# Fitting a minibinder to a helical surface on an RNA-binding protein

How does a small protein grip a surface that is greasy and charged at once? This site mixes alanine, valine, leucine and aromatic rings with lysine, arginine and glutamate, mostly on helices, with a short strand alongside. A binder has to bury nonpolar surface while leaving each charge either a partner or access to water.

Our target is an RNA-binding protein from the Bacteroidota/Chlorobiota group, or possibly one domain of it: MPKDFKSLQEVLGKEKAFEKVRTAAKEYEVLEKFSEIFPDLKKVADAVKIEKGVLFLKVENSVWKSELKFRQTTIIEKINKKFNEAIVKTIRFI

We start from this minibinder of 66 residues: SPMTAEEAIEELVEEGGFDREELEEMSTRELRVLVVLVVMPGGEKKLPRRERKFYNYVVRKVLKDQ

Here is the predicted structure of the unmutated complex.
């Protein structure tokens, strides 16, 4: 976290902070609702973060990782359709 | 108790210099996090656990863009 108020405020500026919060809220809702959107993946994959349109999906089982890589386009399309916006462009499996 | 959306808007207008109209489309958790980022350093410790996780997500994104 920032070490003092002035340093964080200098980095952000109020308009930049506003935009960052709005963008992060959209991304975070995708992360929160991932298990709802894909109930069959609830125990298989964790949606960790979105950075510049890249969804980071944590998948520990290698068979499932290969399967989800194959389904990548379908996963992306379902997310973006639910949110009516191109939030996710690609998936990175970690 | 956590800050209400109206209380957060008032703080952002008074201390943050935002126009009220900009803020009215934001959710309560967006408003609370914006207050902590712009007006109240250290205030994240008073956020509910779910909102604190969202706050941490926002801060990571802000710092990463540096």
């Amino acid at each position: 976290m920032p070490k003092d108020f002035k340093s964080l405020q200098e980095v952000l500026g109020k308009e930049k902070a506003f935009e960052k919060v709005r963008t992060a809220a959209k991304e975070y809702e995708v992360l929160e609702k991932f298990s709802e959107i894909f109930p069959d993946l609830k125990k298989v994959a964790d949606a960790v973060k979105i950075e510049k349109g890249v969804l980071f999906l944590k998948v520990e089982n290698s068979v499932w990782k290969s399967e989800l890589k194959f389904r990548q386009t379908t996963i992306i399309e379902k997310i973006n359709k639910k949110f009516n916006e191109a939030i996710v462009k690609t998936i990175r499996f970690i | 108790s956590p800050m209400t959306a109206e209380e957060a808007i008032e703080e952002l207008v008074e201390e943050g210099g935002f126009d009220r109209e900009e803020l009215e489309e934001m959710s309560t958790r967006e408003l609370r996090v914006l207050v902590v980022l712009v007006v109240m350093p250290g205030g994240e410790k008073k956020l509910p656990r779910r909102e604190r996780k969202f706050y941490n997500y926002v801060v990571r994104k802000v710092l990463k863009d540096q």

Every structure and outcome here comes from computational prediction, with nothing measured at the bench.

At the outset, binder M26, E30 and L34 cover the target helix from A17 to A25. Binder F54 and Y57, on helix 4, continue toward target Y28, and binder K61 reaches the strand. A script chooses the mutations, always in the binder, and each step is built on the best design so far and compared with it.

## The two ends of the target helix

We begin with E22F+R29Y, which scores below the starting design. In helix 2, binder E22 sits near a like charge, target E15, and phenylalanine exchanges that for contact with target F18. In helix 3, however, binder R29 gives up its salt bridge to target E32, and the tyrosine only grazes target Y28. The lost charge pair may outweigh the new packing.

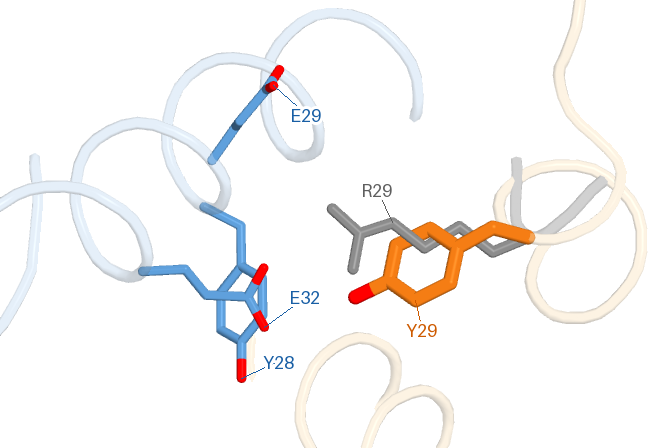
R29Y near target Y28, E29 and E32, with the old side chain gray, the new one orange and target residues blue. In every panel, a dashed line is a polar contact in that particular model; the text counts only contacts that most of the models share.

Next comes F18Y+V62I, and it scores above the start. Binder F18, in a loop, rests against target K14. Tyrosine keeps that contact, hydrogen bonds to the same residue's backbone and reaches target F18, which binder L23 now meets too. Binder I62, like the valine before it, lies against target L12 and K20. We cannot divide the credit, and both mutations carry forward.

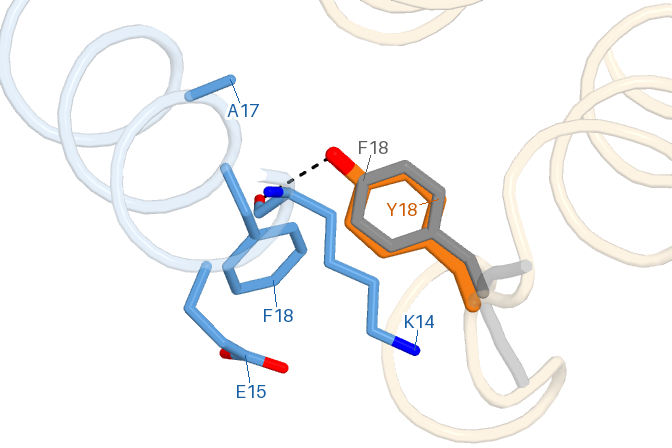
F18Y beside target K14, E15, A17 and F18.

## Helix 3 and its neighbouring loops

E30K+V38Q+R50N+Y55W is predicted to diminish binding sharply. Beforehand, binder E30 lies across target V21 and A25, binder V38 makes a backbone hydrogen bond to target Q9, and binder R50 pairs with target E32, while binder Y55 has no steady partner. The variant cannot be placed reliably, so its contacts are unknown. A charge reversal near target R22 is one plausible cause.

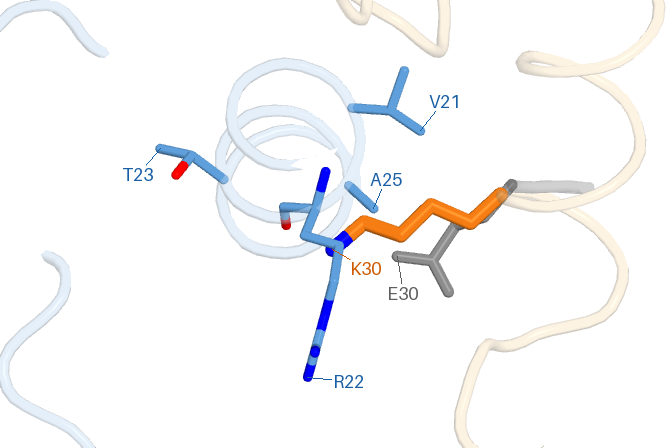
E30K, laid onto the earlier design's pose, with target V21, R22, T23 and A25.

E30L+M40V scores far below the best design so far. Leucine covers target V21 and A25 as glutamate does, and loop position 40 loses only a faint touch on target F5. Farther away, some packing appears, but binder G17 and Y18 let go of target K14. The cost may lie in that distant loop.

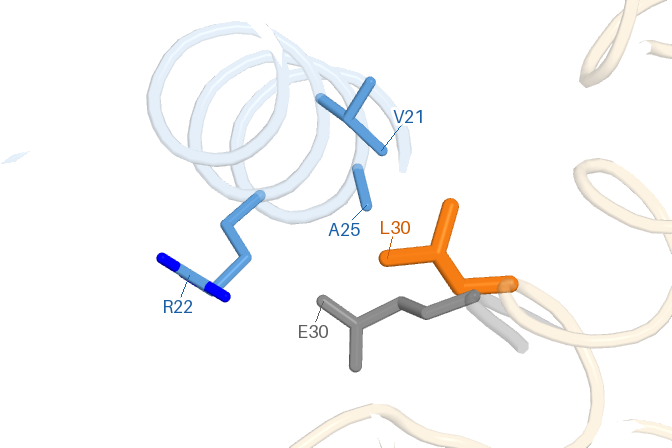
E30L against target V21, R22 and A25.

With Y18D+P41M, the change is expected to hurt badly. Binder Y18 normally holds target K14 and F18, and binder P41 rests on target F5. No dependable arrangement emerges for the variant. Aspartate might seem a natural partner for lysine, but it lacks a ring to lay against the lysine's carbon chain, and removing proline may also loosen its loop.

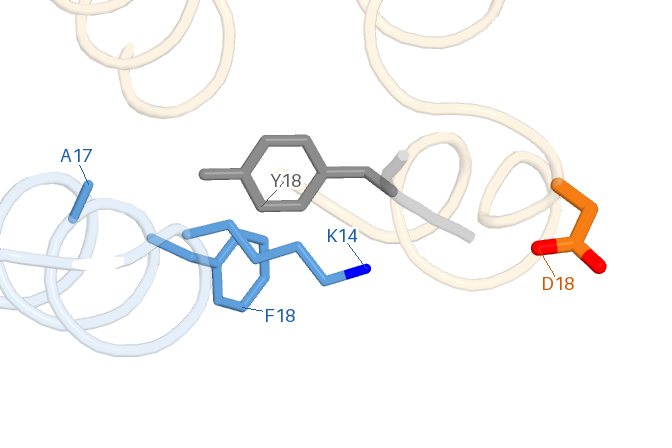
Y18D, overlaid on the earlier design's pose, with target K14, A17 and F18.

## The middle of the site and helix 4

L34W+F54L scores far below the best design so far. Binder L34 sits among target A17, F18 and V21, and the bulkier tryptophan trades target A17 for F5. Binder F54 spans target A24, A25 and Y28, and leucine drops target A24. Contacts also rearrange elsewhere, suggesting that more bulk at one position does not make up for less at another.

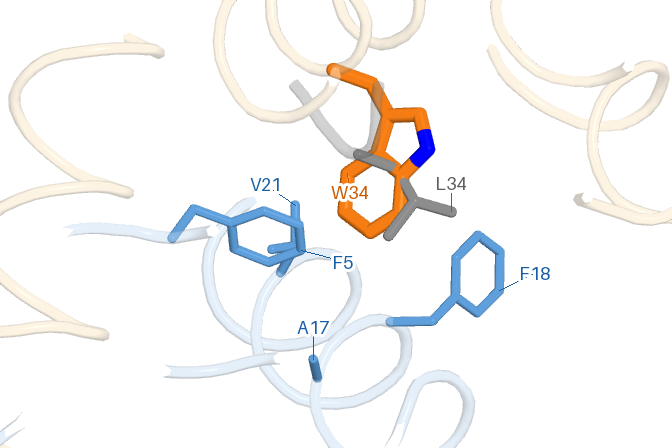
L34W among target F5, A17, F18 and V21.

The following step, M40G+F54L, is predicted to diminish binding greatly. Here leucine retains target A24, A25 and Y28, and glycine forfeits only a glancing contact with target F5. The contacts do not explain so large a drop. Leucine may fill the space less well than a flat ring, or glycine may make the loop too flexible.

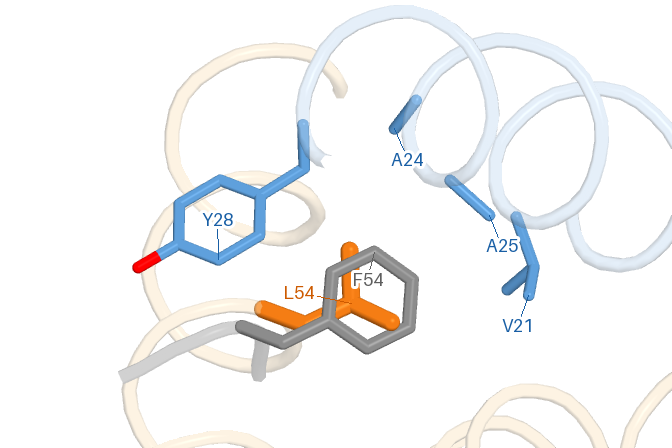
F54L facing target V21, A24, A25 and Y28.

Now take F54W+K61R, which is expected to hurt considerably. Tryptophan keeps target A25 and Y28 but loses A24. Binder K61 forms salt bridges with target E27 and E51 and hydrogen bonds to the backbone of target I50. Arginine preserves these except for the bridge to target E51. Binder L34 also leaves target A17, so the larger side chains may disturb the overall seating.

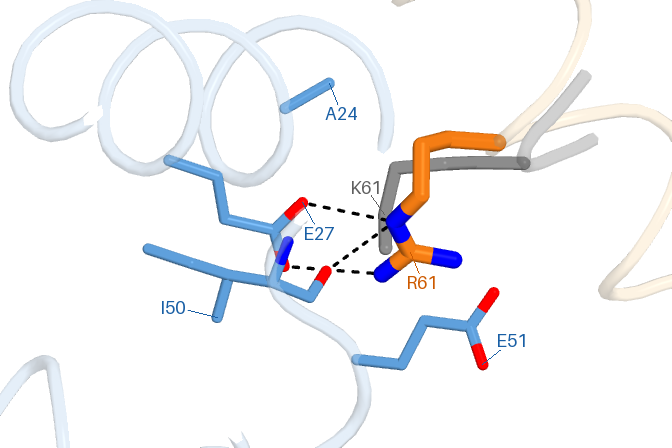
K61R with target A24, E27, I50 and E51.

## The surface around target L8, Q9 and K14

G16L+L37S+R60F+I62E scores far below the best design so far. Binder positions 16 and 37 go from marginal contact to backbone hydrogen bonds with target K14 and L8, respectively, while position 60 stays out of the interface. Binder E62 keeps target L12 and K20 and adds L8, placing a charge against leucines, which is probably costly. Binder E30 and L34 also lose target V21 and A17, respectively.

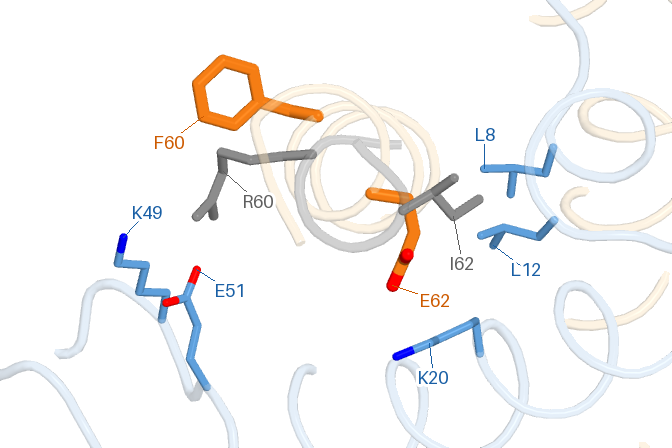
I62E and R60F with target L8, L12, K20, K49 and E51.

Y18F+E21R+G43S+I62V scores about level with the best design so far and is not kept. Binder R21 and S43, like their predecessors, have no steady partner. Phenylalanine loses the hydrogen bond but still lies against target K14 and F18, and valine keeps target L12 and K20 while adding L8. Both earlier mutations are undone here, so in this company neither the hydroxyl nor the extra carbon appears essential.

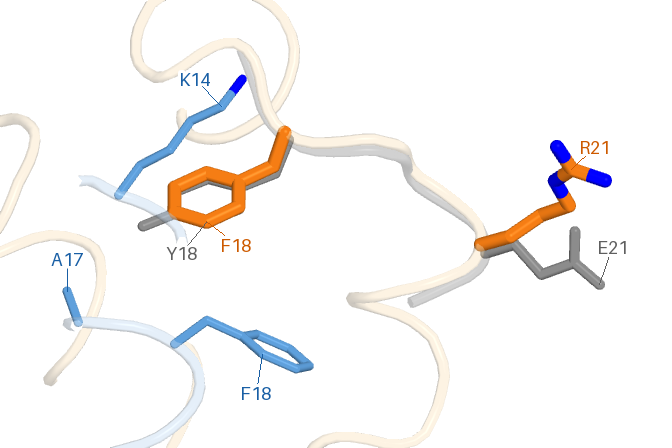
Y18F and E21R with target K14, A17 and F18.

R29N+V38F is predicted to diminish binding substantially. Asparagine loses the salt bridge to target E32, as tyrosine does in the first step. At binder position 38, packing against target Q9 and A17 replaces the backbone hydrogen bond to Q9. Binder L34 meanwhile loses target A17, so the new ring may be crowding its neighbour out.

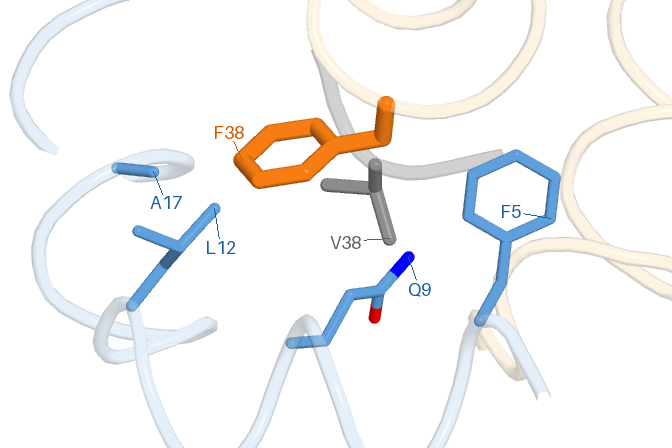
V38F near target F5, Q9, L12 and A17.

L23N+V38T+Y55F+D65K is expected to hurt severely. Binder position 23 loses target F18, position 38 loses its hydrogen bond to target Q9, and position 55 remains unengaged. Binder D65 pairs with target K20, and reversing its charge ends that salt bridge. The whole binder shifts, which makes it hard to blame any single loss.

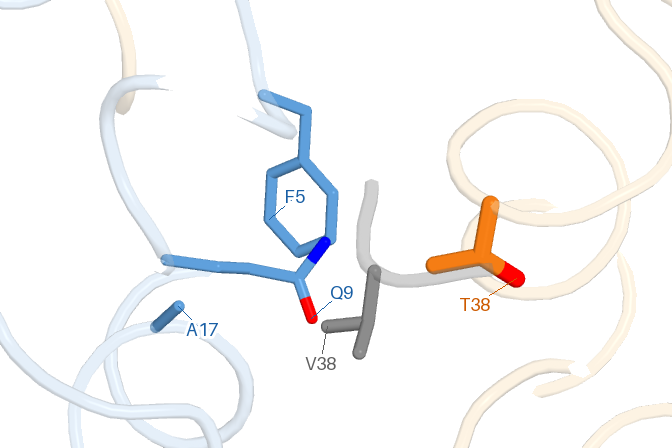
V38T near target F5, Q9 and A17.

## The central patch and its rim

L34F+F54W scores far below the best design so far. Binder F34 holds target F18 and V21 but loses A17, and binder W54 gains target V21 but loses A24. Each enlarged side chain thus parts from an alanine. Alanines let helices approach closely, and extra bulk may prevent that approach.

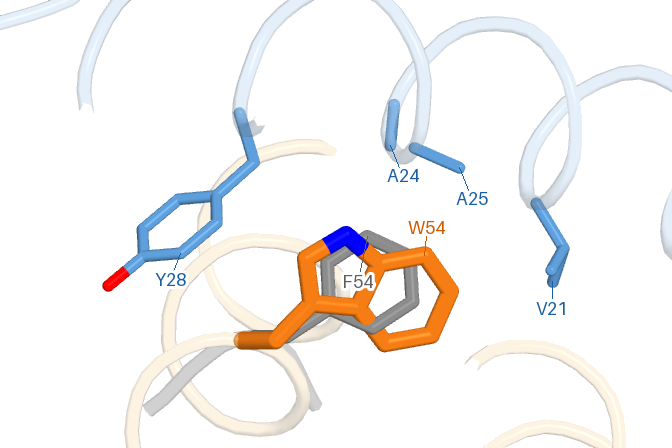
F54W facing target V21, A24, A25 and Y28.

E51D+K64A is predicted to boost binding, and both mutations carry forward. Binder position 51, in helix 4, has no steady contact before or after. Binder K64 leans on target E51, which alanine scarcely reaches. The contacts offer no clear reason for the gain, although alanine generally suits a helix.

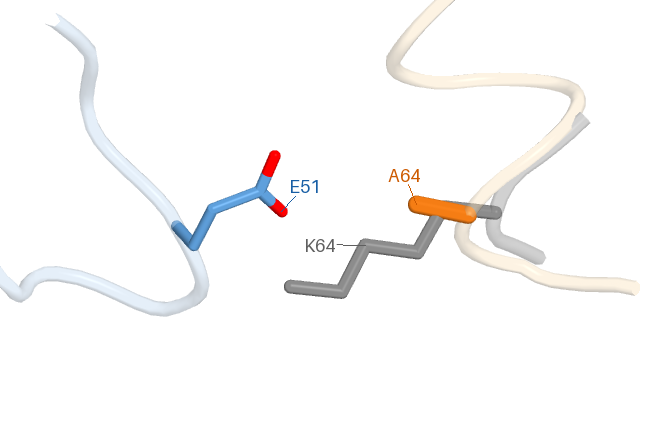
K64A beside target E51.

G16A+E44D leaves predicted binding essentially unchanged, so neither mutation stays. In helix 1, binder position 16 goes from brushing target K14 to making a backbone hydrogen bond with it, while loop position 44 remains without a partner. An added hydrogen bond need not mean a better design.

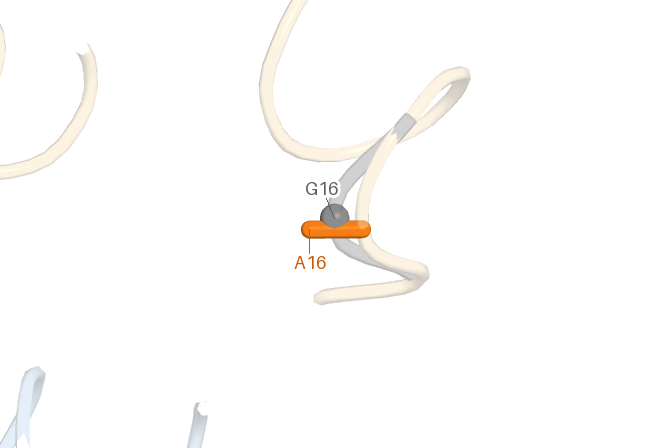
G16A, with no target residue close enough to be drawn.

E22D+G43T+R49K+K61S is expected to help, and the variant becomes the best design so far. Binder D22 stays against target F18, and binder positions 43 and 49 still make no steady contact. Serine at 61 gives up the lysine's contacts with target A24, E27, I50 and E51, salt bridges included, and hydrogen bonds to target K20 instead. Exposed salt bridges compete with water and may be worth little here, but no mutation can claim the gain alone.

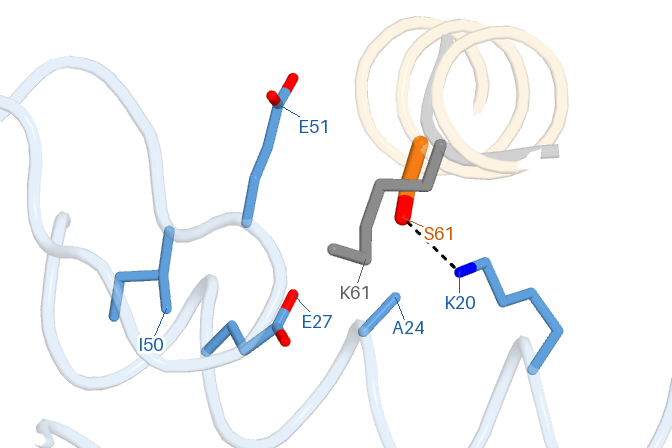
K61S with target K20, A24, E27, I50 and E51.

D22N+L37G scores far below that design. Asparagine still meets target F18, and binder position 37 merely exchanges a light touch on target V21 for light touches on L8 and Q9. Yet the binder moves, and its Y18 releases target K14. Glycine may destabilize helix 3, which would let a residue with little contact matter a great deal.

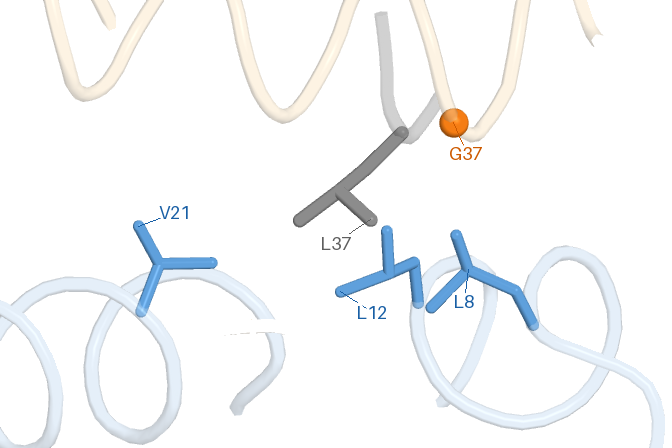
L37G near target L8, L12 and V21.

E25K+L37D+F54W+A64L is predicted to diminish binding by a wide margin. Reversing binder E25 breaks its salt bridge with target R22. Binder D37 leaves the edge of target V21 for S7 and L8, hydrogen bonding to the latter's backbone, while binder L64 loses even a faint contact with target E51. Tryptophan at 54 again misses target A24. That loss and the broken charge pair are both plausible causes.

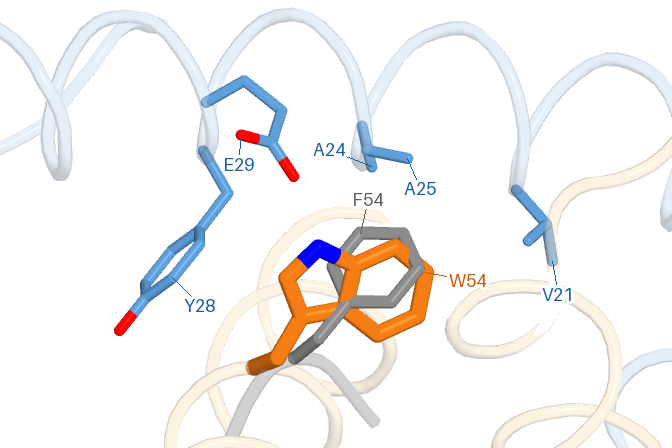
F54W with target V21, A24, A25, Y28 and E29.

## The whole interface

The best design overall carries F18Y+E22D+G43T+R49K+E51D+K61S+V62I+K64A. It scores far above the start, and its interface is predicted with confidence.

Here is its sequence: SPMTAEEAIEELVEEGGYDREDLEEMSTRELRVLVVLVVMPGTEKKLPKRDRKFYNYVVRSILADQ

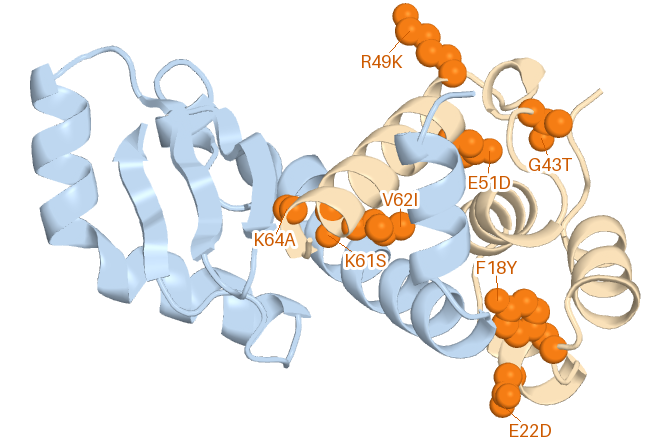
The final complex, with the target pale blue, the binder pale orange and side chains that differ from the start as orange spheres.

So what does this target want? The predictions favor a closely fitted nonpolar centre, with binder M26 and L34 around target F18, and binder F54 over target V21, A24, A25 and Y28. Binder Y57 extends that surface and hydrogen bonds to target E27 and I50, although neither it nor M26 is ever varied. On the flank, they favor an aromatic ring at binder position 18 against target K14, and isoleucine or valine at 62 against target L12.

Around that centre, the favored design pairs binder E25 and E30 with target R22, binder R29 with target E32, and binder D65 with target K20. Small side chains suffice at binder positions 61 and 64.

Because the mutations come in groups, the cautions are inferences. The predictions favor keeping those charge pairs, along with binder L37 and V38, and avoiding an acid at 18 or 62, an aromatic ring at 34, and either leucine or tryptophan at 54.